The binder covered a surface of the DUF1349 domain-containing protein from Hexamita inflata formed by loops and neighbouring strands, where exposed aromatic and methionine side chains lay among charged ones. The starting design, a 93-residue minibinder, met it with its first and third helices. All structures and binding effects described here came from computational prediction, not from experiment.

Target sequence: MQNYSFINEPKSYDVTSTSVTIQTEPKTDYFNKTYFNMEMSNAPAYVTTVKNDFTYTVRTQQRFSTPYDQAQLFMFVDNNNWVKAGLEGGPEFQQIGAVVTQFGYSDWSTFDYDPKCDSVTIRAHRKGNDFKIEFKTEQMKEWIALRIFHMHNATEEIKIGVMACSPFAGSFEAKFDQFKLEELQWK

Starting binder sequence: MTPEERERRERKRILEDIKFLSMGGEWLLDNQVDEDIVGRQLAEIADGLLAKAEAVDRSDLSPETKRRLHALIGEVADELERKAQERRERREQ

Predicted complex (target, then binder):
Amino acid sequence: MQNYSFINEPKSYDVTSTSVTIQTEPKTDYFNKTYFNMEMSNAPAYVTTVKNDFTYTVRTQQRFSTPYDQAQLFMFVDNNNWVKAGLEGGPEFQQIGAVVTQFGYSDWSTFDYDPKCDSVTIRAHRKGNDFKIEFKTEQMKEWIALRIFHMHNATEEIKIGVMACSPFAGSFEAKFDQFKLEELQWK
Amino acid sequence: MTPEERERRERKRILEDIKFLSMGGEWLLDNQVDEDIVGRQLAEIADGLLAKAEAVDRSDLSPETKRRLHALIGEVADELERKAQERRERREQ
């Protein structure tokens, strides 16, 4: 993993040339203000800086242990402007979610998913300040669009990678592999 | 909607509320400096956790799911009480 670094470095992790594995920290999340007037930006993230337009792909592999455990694609401008998307949940439910945070306020969308699913591939496209996030599981033949959105404060360079967290007192191991950064494939 | 889908939705709604009560309470105790606001908002969070426990009791969820949700509510309540006590002790120094 070249030119990657941690935001909120976790106590336990393993990095290879092609993968990162993160042991999540309890009581961690990324979520800002909306509805509950609280701010969380303490989750471990492993990111690289990317300039201009791109298509970025990563696979997550995990077995969630406590509710709202997360292993997700993460895009970061600053603590008030970031995006996360992927699987979240626990042994009793799972969902595919996307949170788009702009100006310090989070916008969260979710779609219920098979609670037995333990892996998903997430793909993000950047075209200027317009973004599209897609997902695909191993049993799917085609990508499914999750969100298209505009980021008003996205800079020429942004950080992109992965984030893993456990909002409750638990912890689990999140594995990320099949990283791919390529020239824009949207359109 | 199938009975299984209804159970999943109800369980998820309860879990979501517990998540936000837990994270909100921890943020409040770590960041709010006005003790009158802390006291009022903690009382509201405690009332919210009790309401979720009552919702679990009224639900058609399985006994195993009810037990797990009650345990989670208890863990959240205990952790918030512990943090509140630590905050009070720090202020008395």

## Candidate 1: L15F and F20I

With L15F and F20I in helix 1, the first candidate underperformed the starting design badly in silico. Binder Leu15 had rested against target Pro67 and Phe93, and binder Phe20 against target Phe31, Phe36, Met38 and Trp108. One substitution added bulk and the other replaced a ring with a β-branched chain. No reliable complex emerged to show which mattered, and the starting design remained the current lead.

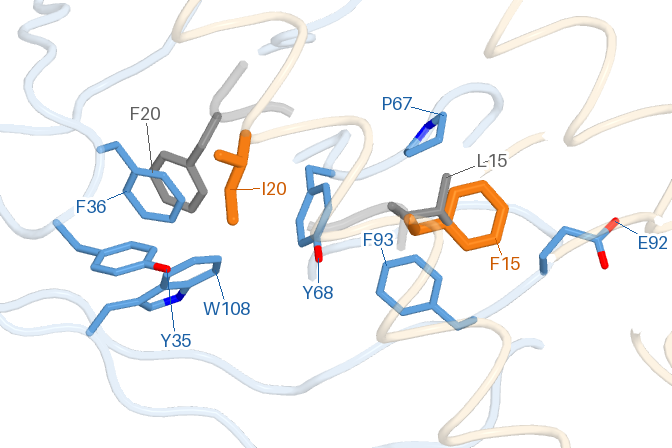
L15F and F20I near target Phe36, Pro67, Phe93 and Trp108, with old side chains gray, new ones orange and target residues blue. Here and below, any dashes link polar atoms that lie close in one sampled model; the text goes by what most predictions agree on, which may be fewer bonds.

## Candidate 2: L72Y

L72Y, in helix 3, performed about as well as the current lead in silico and was not kept. Leucine had touched target Phe168; tyrosine also reached target Pro67 and Glu92, hydrogen-bonding to the latter. Binder Leu15 gained contact with Glu92 too. However, binder Val76 left Phe168 and binder Glu79 lost its salt bridge to target Lys27, so gains and losses may have cancelled.

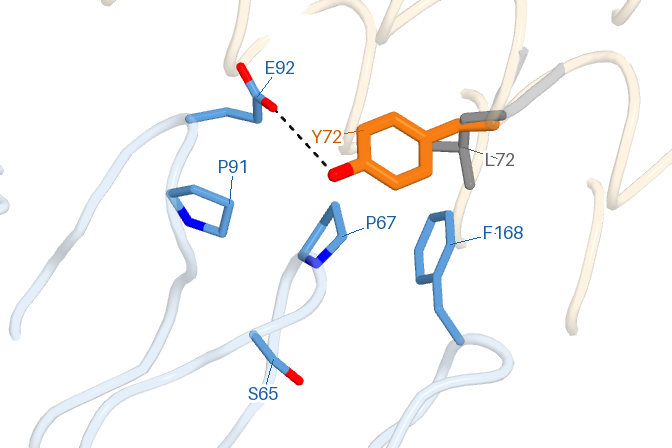
L72Y with target Pro67, Glu92 and Phe168.

## Candidate 3: K12Q

Predicted binding was essentially unchanged by K12Q in helix 1. The lysine had lain against target Phe93, hydrogen-bonded to Gln95 and formed a salt bridge with Asp112. Neutral glutamine retained only the Gln95 bond, while its backbone bonded to target Tyr68 and binder Glu79 settled against target Lys27. The positive charge therefore seemed dispensable, though the current lead kept its lysine.

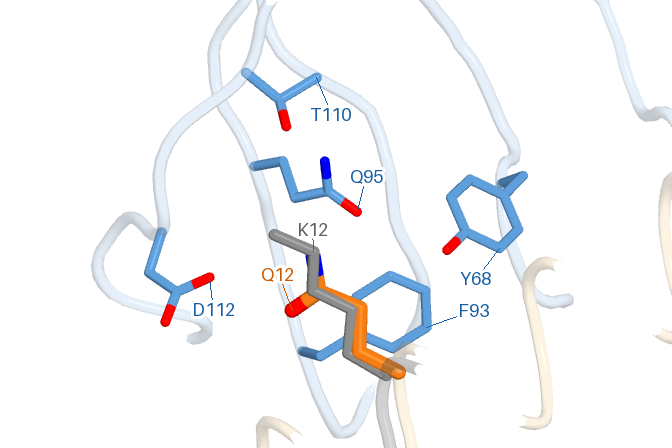
K12Q with target Tyr68, Phe93, Gln95 and Asp112.

## Candidate 4: F20L and E79Y

Pairing F20L in helix 1 with E79Y in helix 3 made predicted binding much weaker. The candidate gave up both the ring that had lain among the target's aromatic residues and the charge that had paired with target Lys27. Its placement was uncertain, neither loss could be singled out, and both substitutions were dropped.

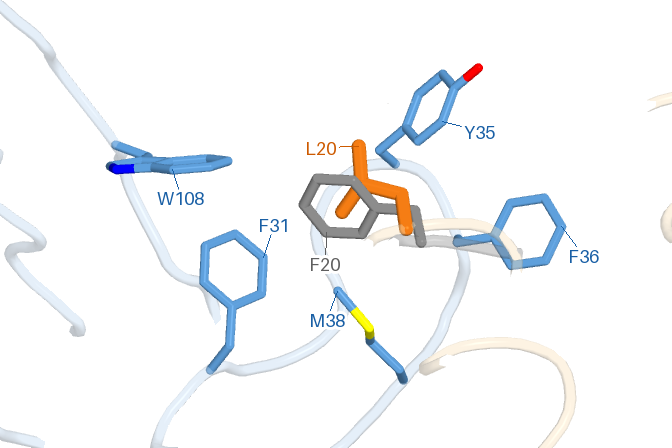
F20L with target Phe31, Phe36, Met38 and Trp108.

## Candidate 5: L72G

The L72G candidate underperformed in silico and was set aside. Glycine left no side chain to cover target Phe168, as both leucine and tyrosine had done, and it tends to destabilize helices. Either effect could have contributed, but the model offered no trustworthy binding arrangement to inspect.

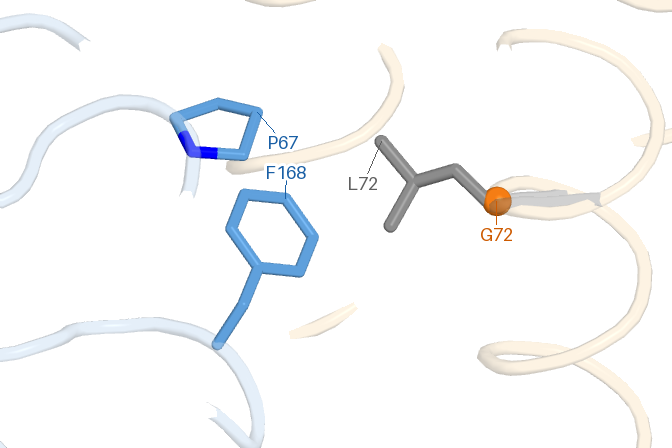
L72G, laid onto the earlier design's pose, with target Pro67 and Phe168.

## Candidate 6: W27N

Predicted binding was weaker with W27N in helix 1, so the tryptophan stayed. Its broad indole ring had lain across target Met38 and Glu39. Small, polar asparagine probably could not cover the same area, although the variant could not be positioned reliably enough to confirm this.

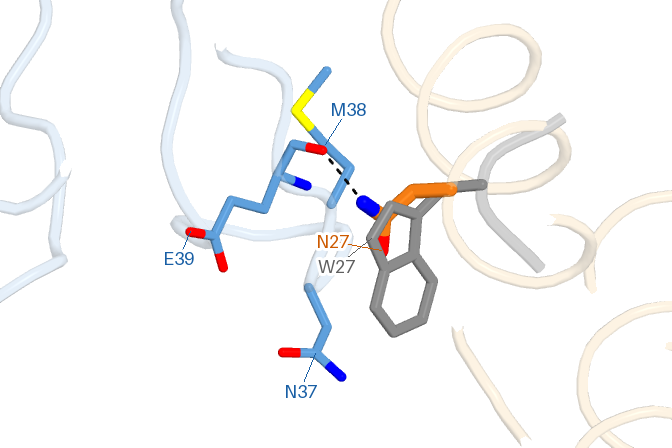
W27N with target Asn37, Met38 and Glu39.

## Candidate 7: K19I

K19I, also in helix 1, underperformed the current lead in silico and was discarded. Lysine had formed a salt bridge with target Asp29 while lying along Tyr68, Pro167 and Phe168. Isoleucine kept Tyr68 and Phe168 and added Pro67, but lost Asp29 and Pro167. Binder Glu16 gained contact with Tyr68, whereas binder Ile18 slipped off Phe168. The short, β-branched chain may have fitted too poorly to repay the lost interactions.

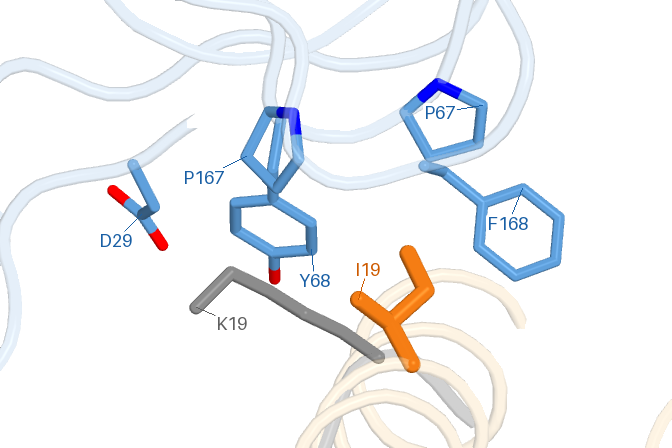
K19I with target Asp29, Pro67, Tyr68, Pro167 and Phe168.

## Candidate 8: S22N

With S22N in helix 1, the candidate outperformed the starting design in silico and became the current lead. Serine had only grazed target Phe168. The longer asparagine rested on that ring and hydrogen-bonded to target Lys27 and the backbone of Pro167, suggesting that its amide suited this partly polar spot. Elsewhere, binder Trp27 reached target Asn37, and binder Arg11 lost its salt bridge to target Glu92.

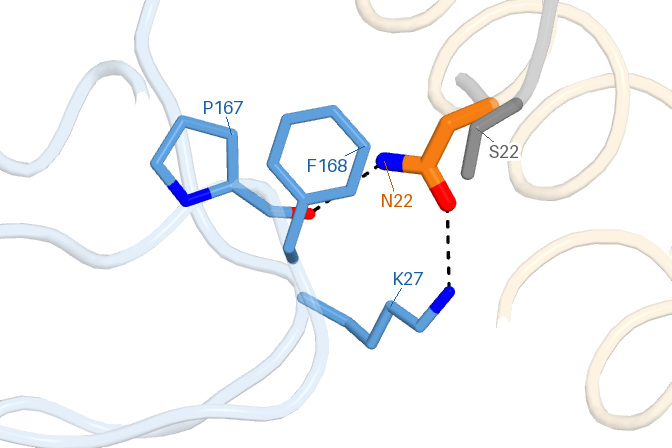
S22N with target Lys27, Pro167 and Phe168.

## Candidate 9: L72K

L72K left predicted binding far weaker and was not adopted. It put a flexible, charged side chain where leucine had covered target Phe168, and no dependable complex resulted. Together with the tyrosine and glycine variants, this suggested that the position needed a substantial, largely nonpolar side chain.

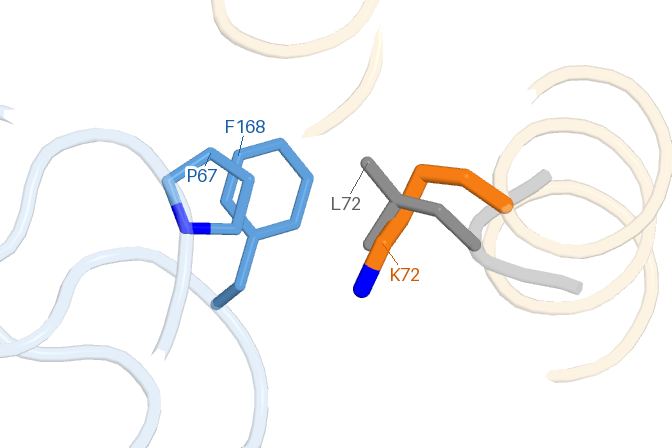
L72K with target Pro67 and Phe168.

## Candidate 10: E16D and N22L

A candidate carrying E16D and N22L in helix 1 underperformed by a wide margin in silico. Binder Glu16 had touched target Trp108 and bonded through its backbone to Tyr68; aspartate is shorter and less favorable in helices. Leucine at binder position 22 could not reproduce the amide's hydrogen bonds to target Lys27 and Pro167. With no credible placement, the causes stayed unresolved, and the current lead stood.

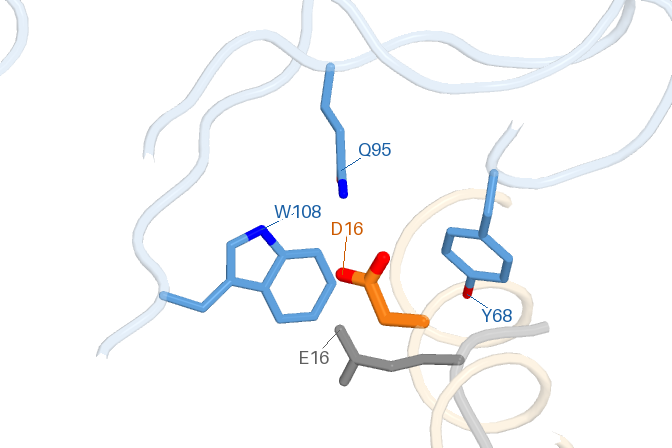
E16D with target Tyr68, Gln95 and Trp108.

## Candidate 11: F20P

Predicted binding was stronger with F20P, which was carried forward. Phenylalanine had contacted target Phe31, Tyr35, Phe36, Met38 and Trp108, whereas proline touched only Phe36. Binder Trp27 also lost target Asn37. Nearer the start of helix 1, however, binder Arg8 met target Phe93, binder Leu15 reached target Glu92, and binder Arg11 regained its salt bridge to Glu92.

The local contacts did not explain the gain. Proline often bends a helix and may have reseated this one. Since the ring proved unnecessary, its loss alone was an unlikely explanation for candidates 1 and 4.

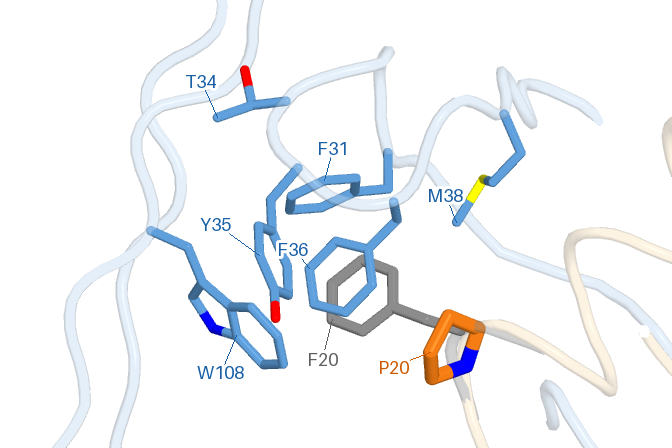
F20P with target Phe31, Tyr35, Phe36, Met38 and Trp108.

## Candidate 12: K19L and G24L

K19L and G24L, both in helix 1, together outperformed the current lead in silico and were retained. Binder Leu19 gave up the salt bridge to target Asp29, kept Tyr68 and Phe168, and added Phe36 and Trp108. Where glycine had brushed target Met38, binder Leu24 lightly touched Phe36, Asn37 and Met38. Binder Met23 gained contacts with Asp29 and Phe36.

Leucine at position 19 plausibly suited its aromatic surroundings, reaching rings that isoleucine had missed in the earlier, Phe20-containing design. Replacing glycine may also have steadied the helix, so neither substitution could take sole credit.

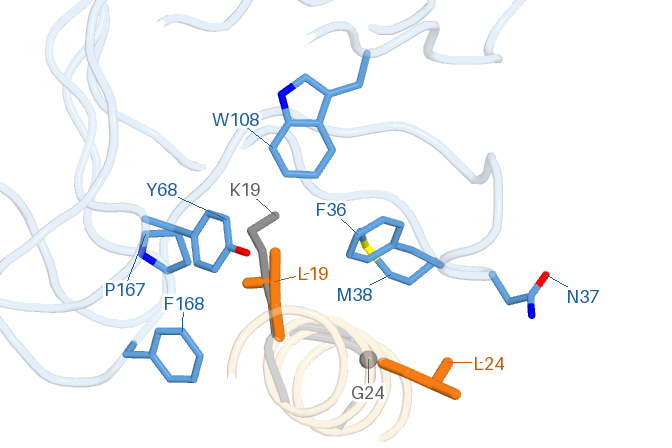
K19L and G24L with target Phe36, Asn37, Met38, Tyr68, Trp108 and Phe168.

## Candidate 13: R11P and L19M

Combining R11P and L19M in helix 1 gave much weaker predicted binding, and neither was kept. Proline still touched target Glu92 but lacked arginine's salt bridge and its hydrogen bond to that residue's backbone. Methionine retained target Phe36, Tyr68 and Phe168 but missed Trp108. In addition, binder Ile18 lost Phe168, binder Asn22 lost its bond to target Pro167, and binder Met23 lost target Asp29. These scattered losses suggested a shifted helix, which either substitution might have caused.

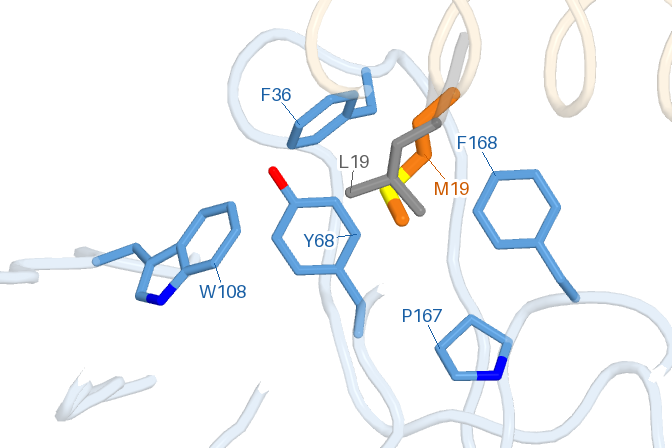
L19M with target Phe36, Tyr68, Trp108 and Phe168.

## Candidate 14: L19F and E79L

In silico, L19F with E79L underperformed severely and was dropped. Phenylalanine may have crowded the target rings around binder position 19, while leucine removed the negative charge lying against target Lys27. The model found no convincing complex, so both explanations remained conjecture.

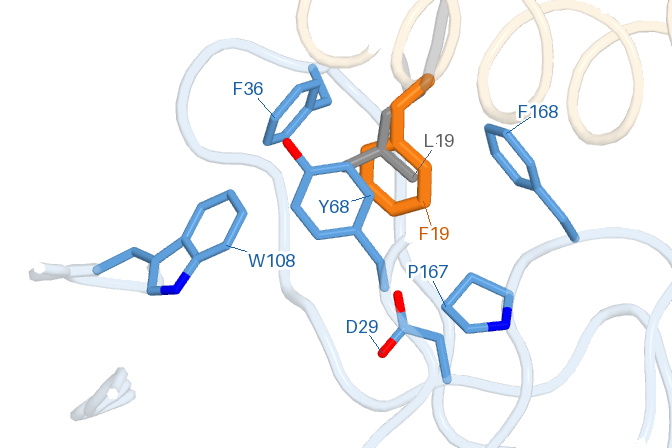
L19F with target Phe36, Tyr68, Trp108 and Phe168.

## Candidate 15: P20Y and N22P

Predicted binding was far weaker for P20Y with N22P, leaving the current lead in place. Tyrosine restored a large ring where proline had touched target Phe36. The new proline at binder position 22 removed the amide that bonded to target Lys27 and Pro167, and could have bent the helix at a different point. An uncertain placement prevented separating these effects.

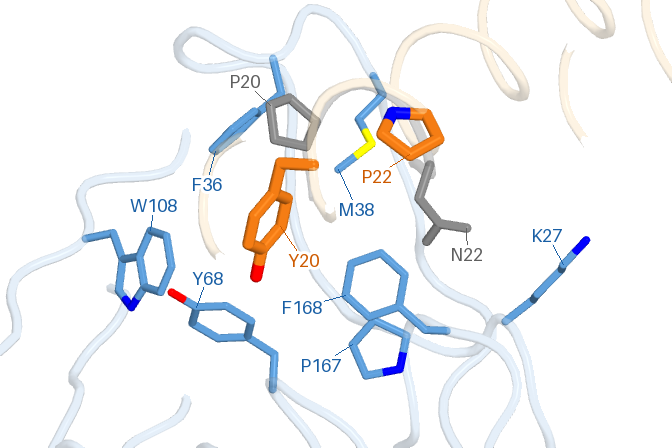
P20Y and N22P with target Lys27, Phe36, Pro167 and Phe168.

## Candidate 16: R11A and E16A

The candidate with R11A and E16A outperformed the current lead in silico and replaced it. Binder Ala11 still touched target Glu92, without the salt bridge or hydrogen bond, and binder Ala16 skimmed target Tyr68 much as glutamate had. Binder Leu69, in helix 3, newly reached Glu92.

These contacts hardly accounted for the gain, though alanine's strong preference for helices may have helped. Arginine's polar interactions were evidently expendable here, so their loss alone probably did not explain candidate 13.

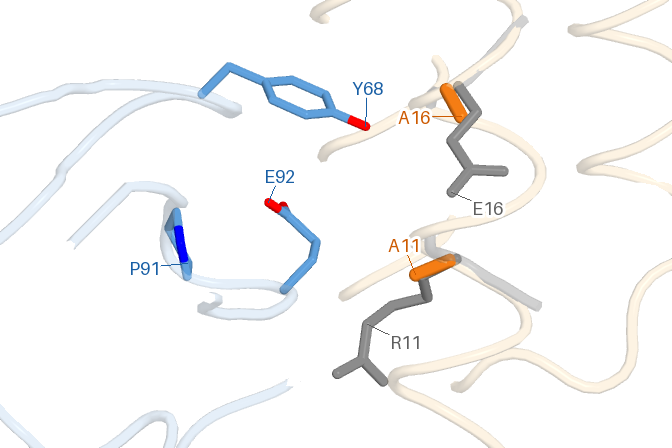
R11A and E16A with target Tyr68, Pro91 and Glu92.

## Candidate 17: R8E and L19Y

With R8E and L19Y in helix 1, predicted binding was much weaker, and the current lead was unchanged. Glutamate reversed the charge of a side chain that had rested on target Pro115. Tyrosine put a bulky, hydroxyl-bearing ring where leucine had fitted among target Phe36, Tyr68, Trp108 and Phe168. Crowding was again plausible, but there was neither a reliable complex nor a single substitution to test it.

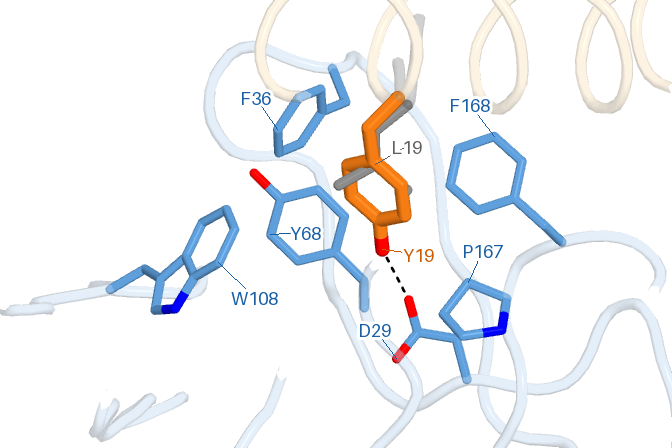
L19Y with target Phe36, Tyr68, Trp108 and Phe168.

## What the predictions favored

Candidate 16 was the best design overall, carrying R11A, E16A, K19L, F20P, S22N and G24L. It far outperformed the starting design in silico, and its interface was modelled with confidence.

Final binder sequence: MTPEERERREAKRILADILPLNMLGEWLLDNQVDEDIVGRQLAEIADGLLAKAEAVDRSDLSPETKRRLHALIGEVADELERKAQERRERREQ

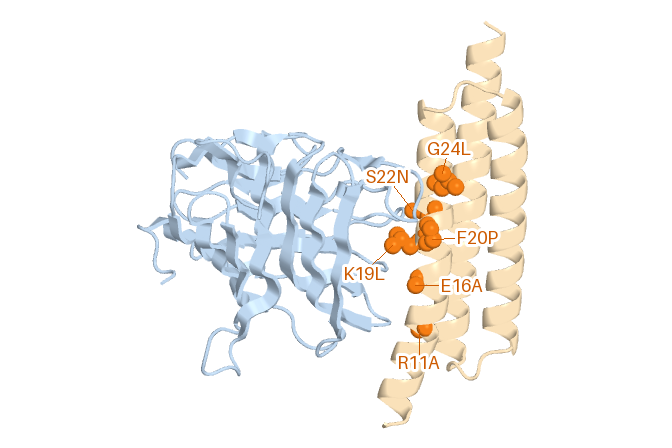
The whole final complex, with the target pale blue, the binder pale orange and side chains that differ from the start as orange spheres.

The predictions favored nonpolar cover for the target's exposed rings. Binder Leu19 sat among target Phe36, Tyr68, Trp108 and Phe168, with binder Ile18, Leu72 and Val76 also covering Phe168 and binder Leu15 lying on target Pro67 and Phe93. Position 72 accepted leucine or tyrosine, and position 27 preferred tryptophan to asparagine over target Met38 and Glu39. Proline was favored over phenylalanine at position 20, while leucine at 24 and alanines at 11 and 16 helped as parts of pairs.

The clearest polar preference was for asparagine at binder position 22, within hydrogen-bonding reach of target Lys27 and the Pro167 backbone. Salt bridges from binder Arg9 and Lys12 to target Asp112, Glu26 to target Lys27, and Arg68 to target Glu92 completed the interface, although those made by positions 11, 12 and 19 could each be given up in some candidate without a net predicted cost.

The predictions argued against glycine or lysine at binder position 72, asparagine at 27 and, in the starting context, isoleucine at 19. More tentatively, because they were tried only in pairs, they disfavored aromatic rings at 15 or 19, proline at 11, replacement of Asn22 and removal of the acid at 79.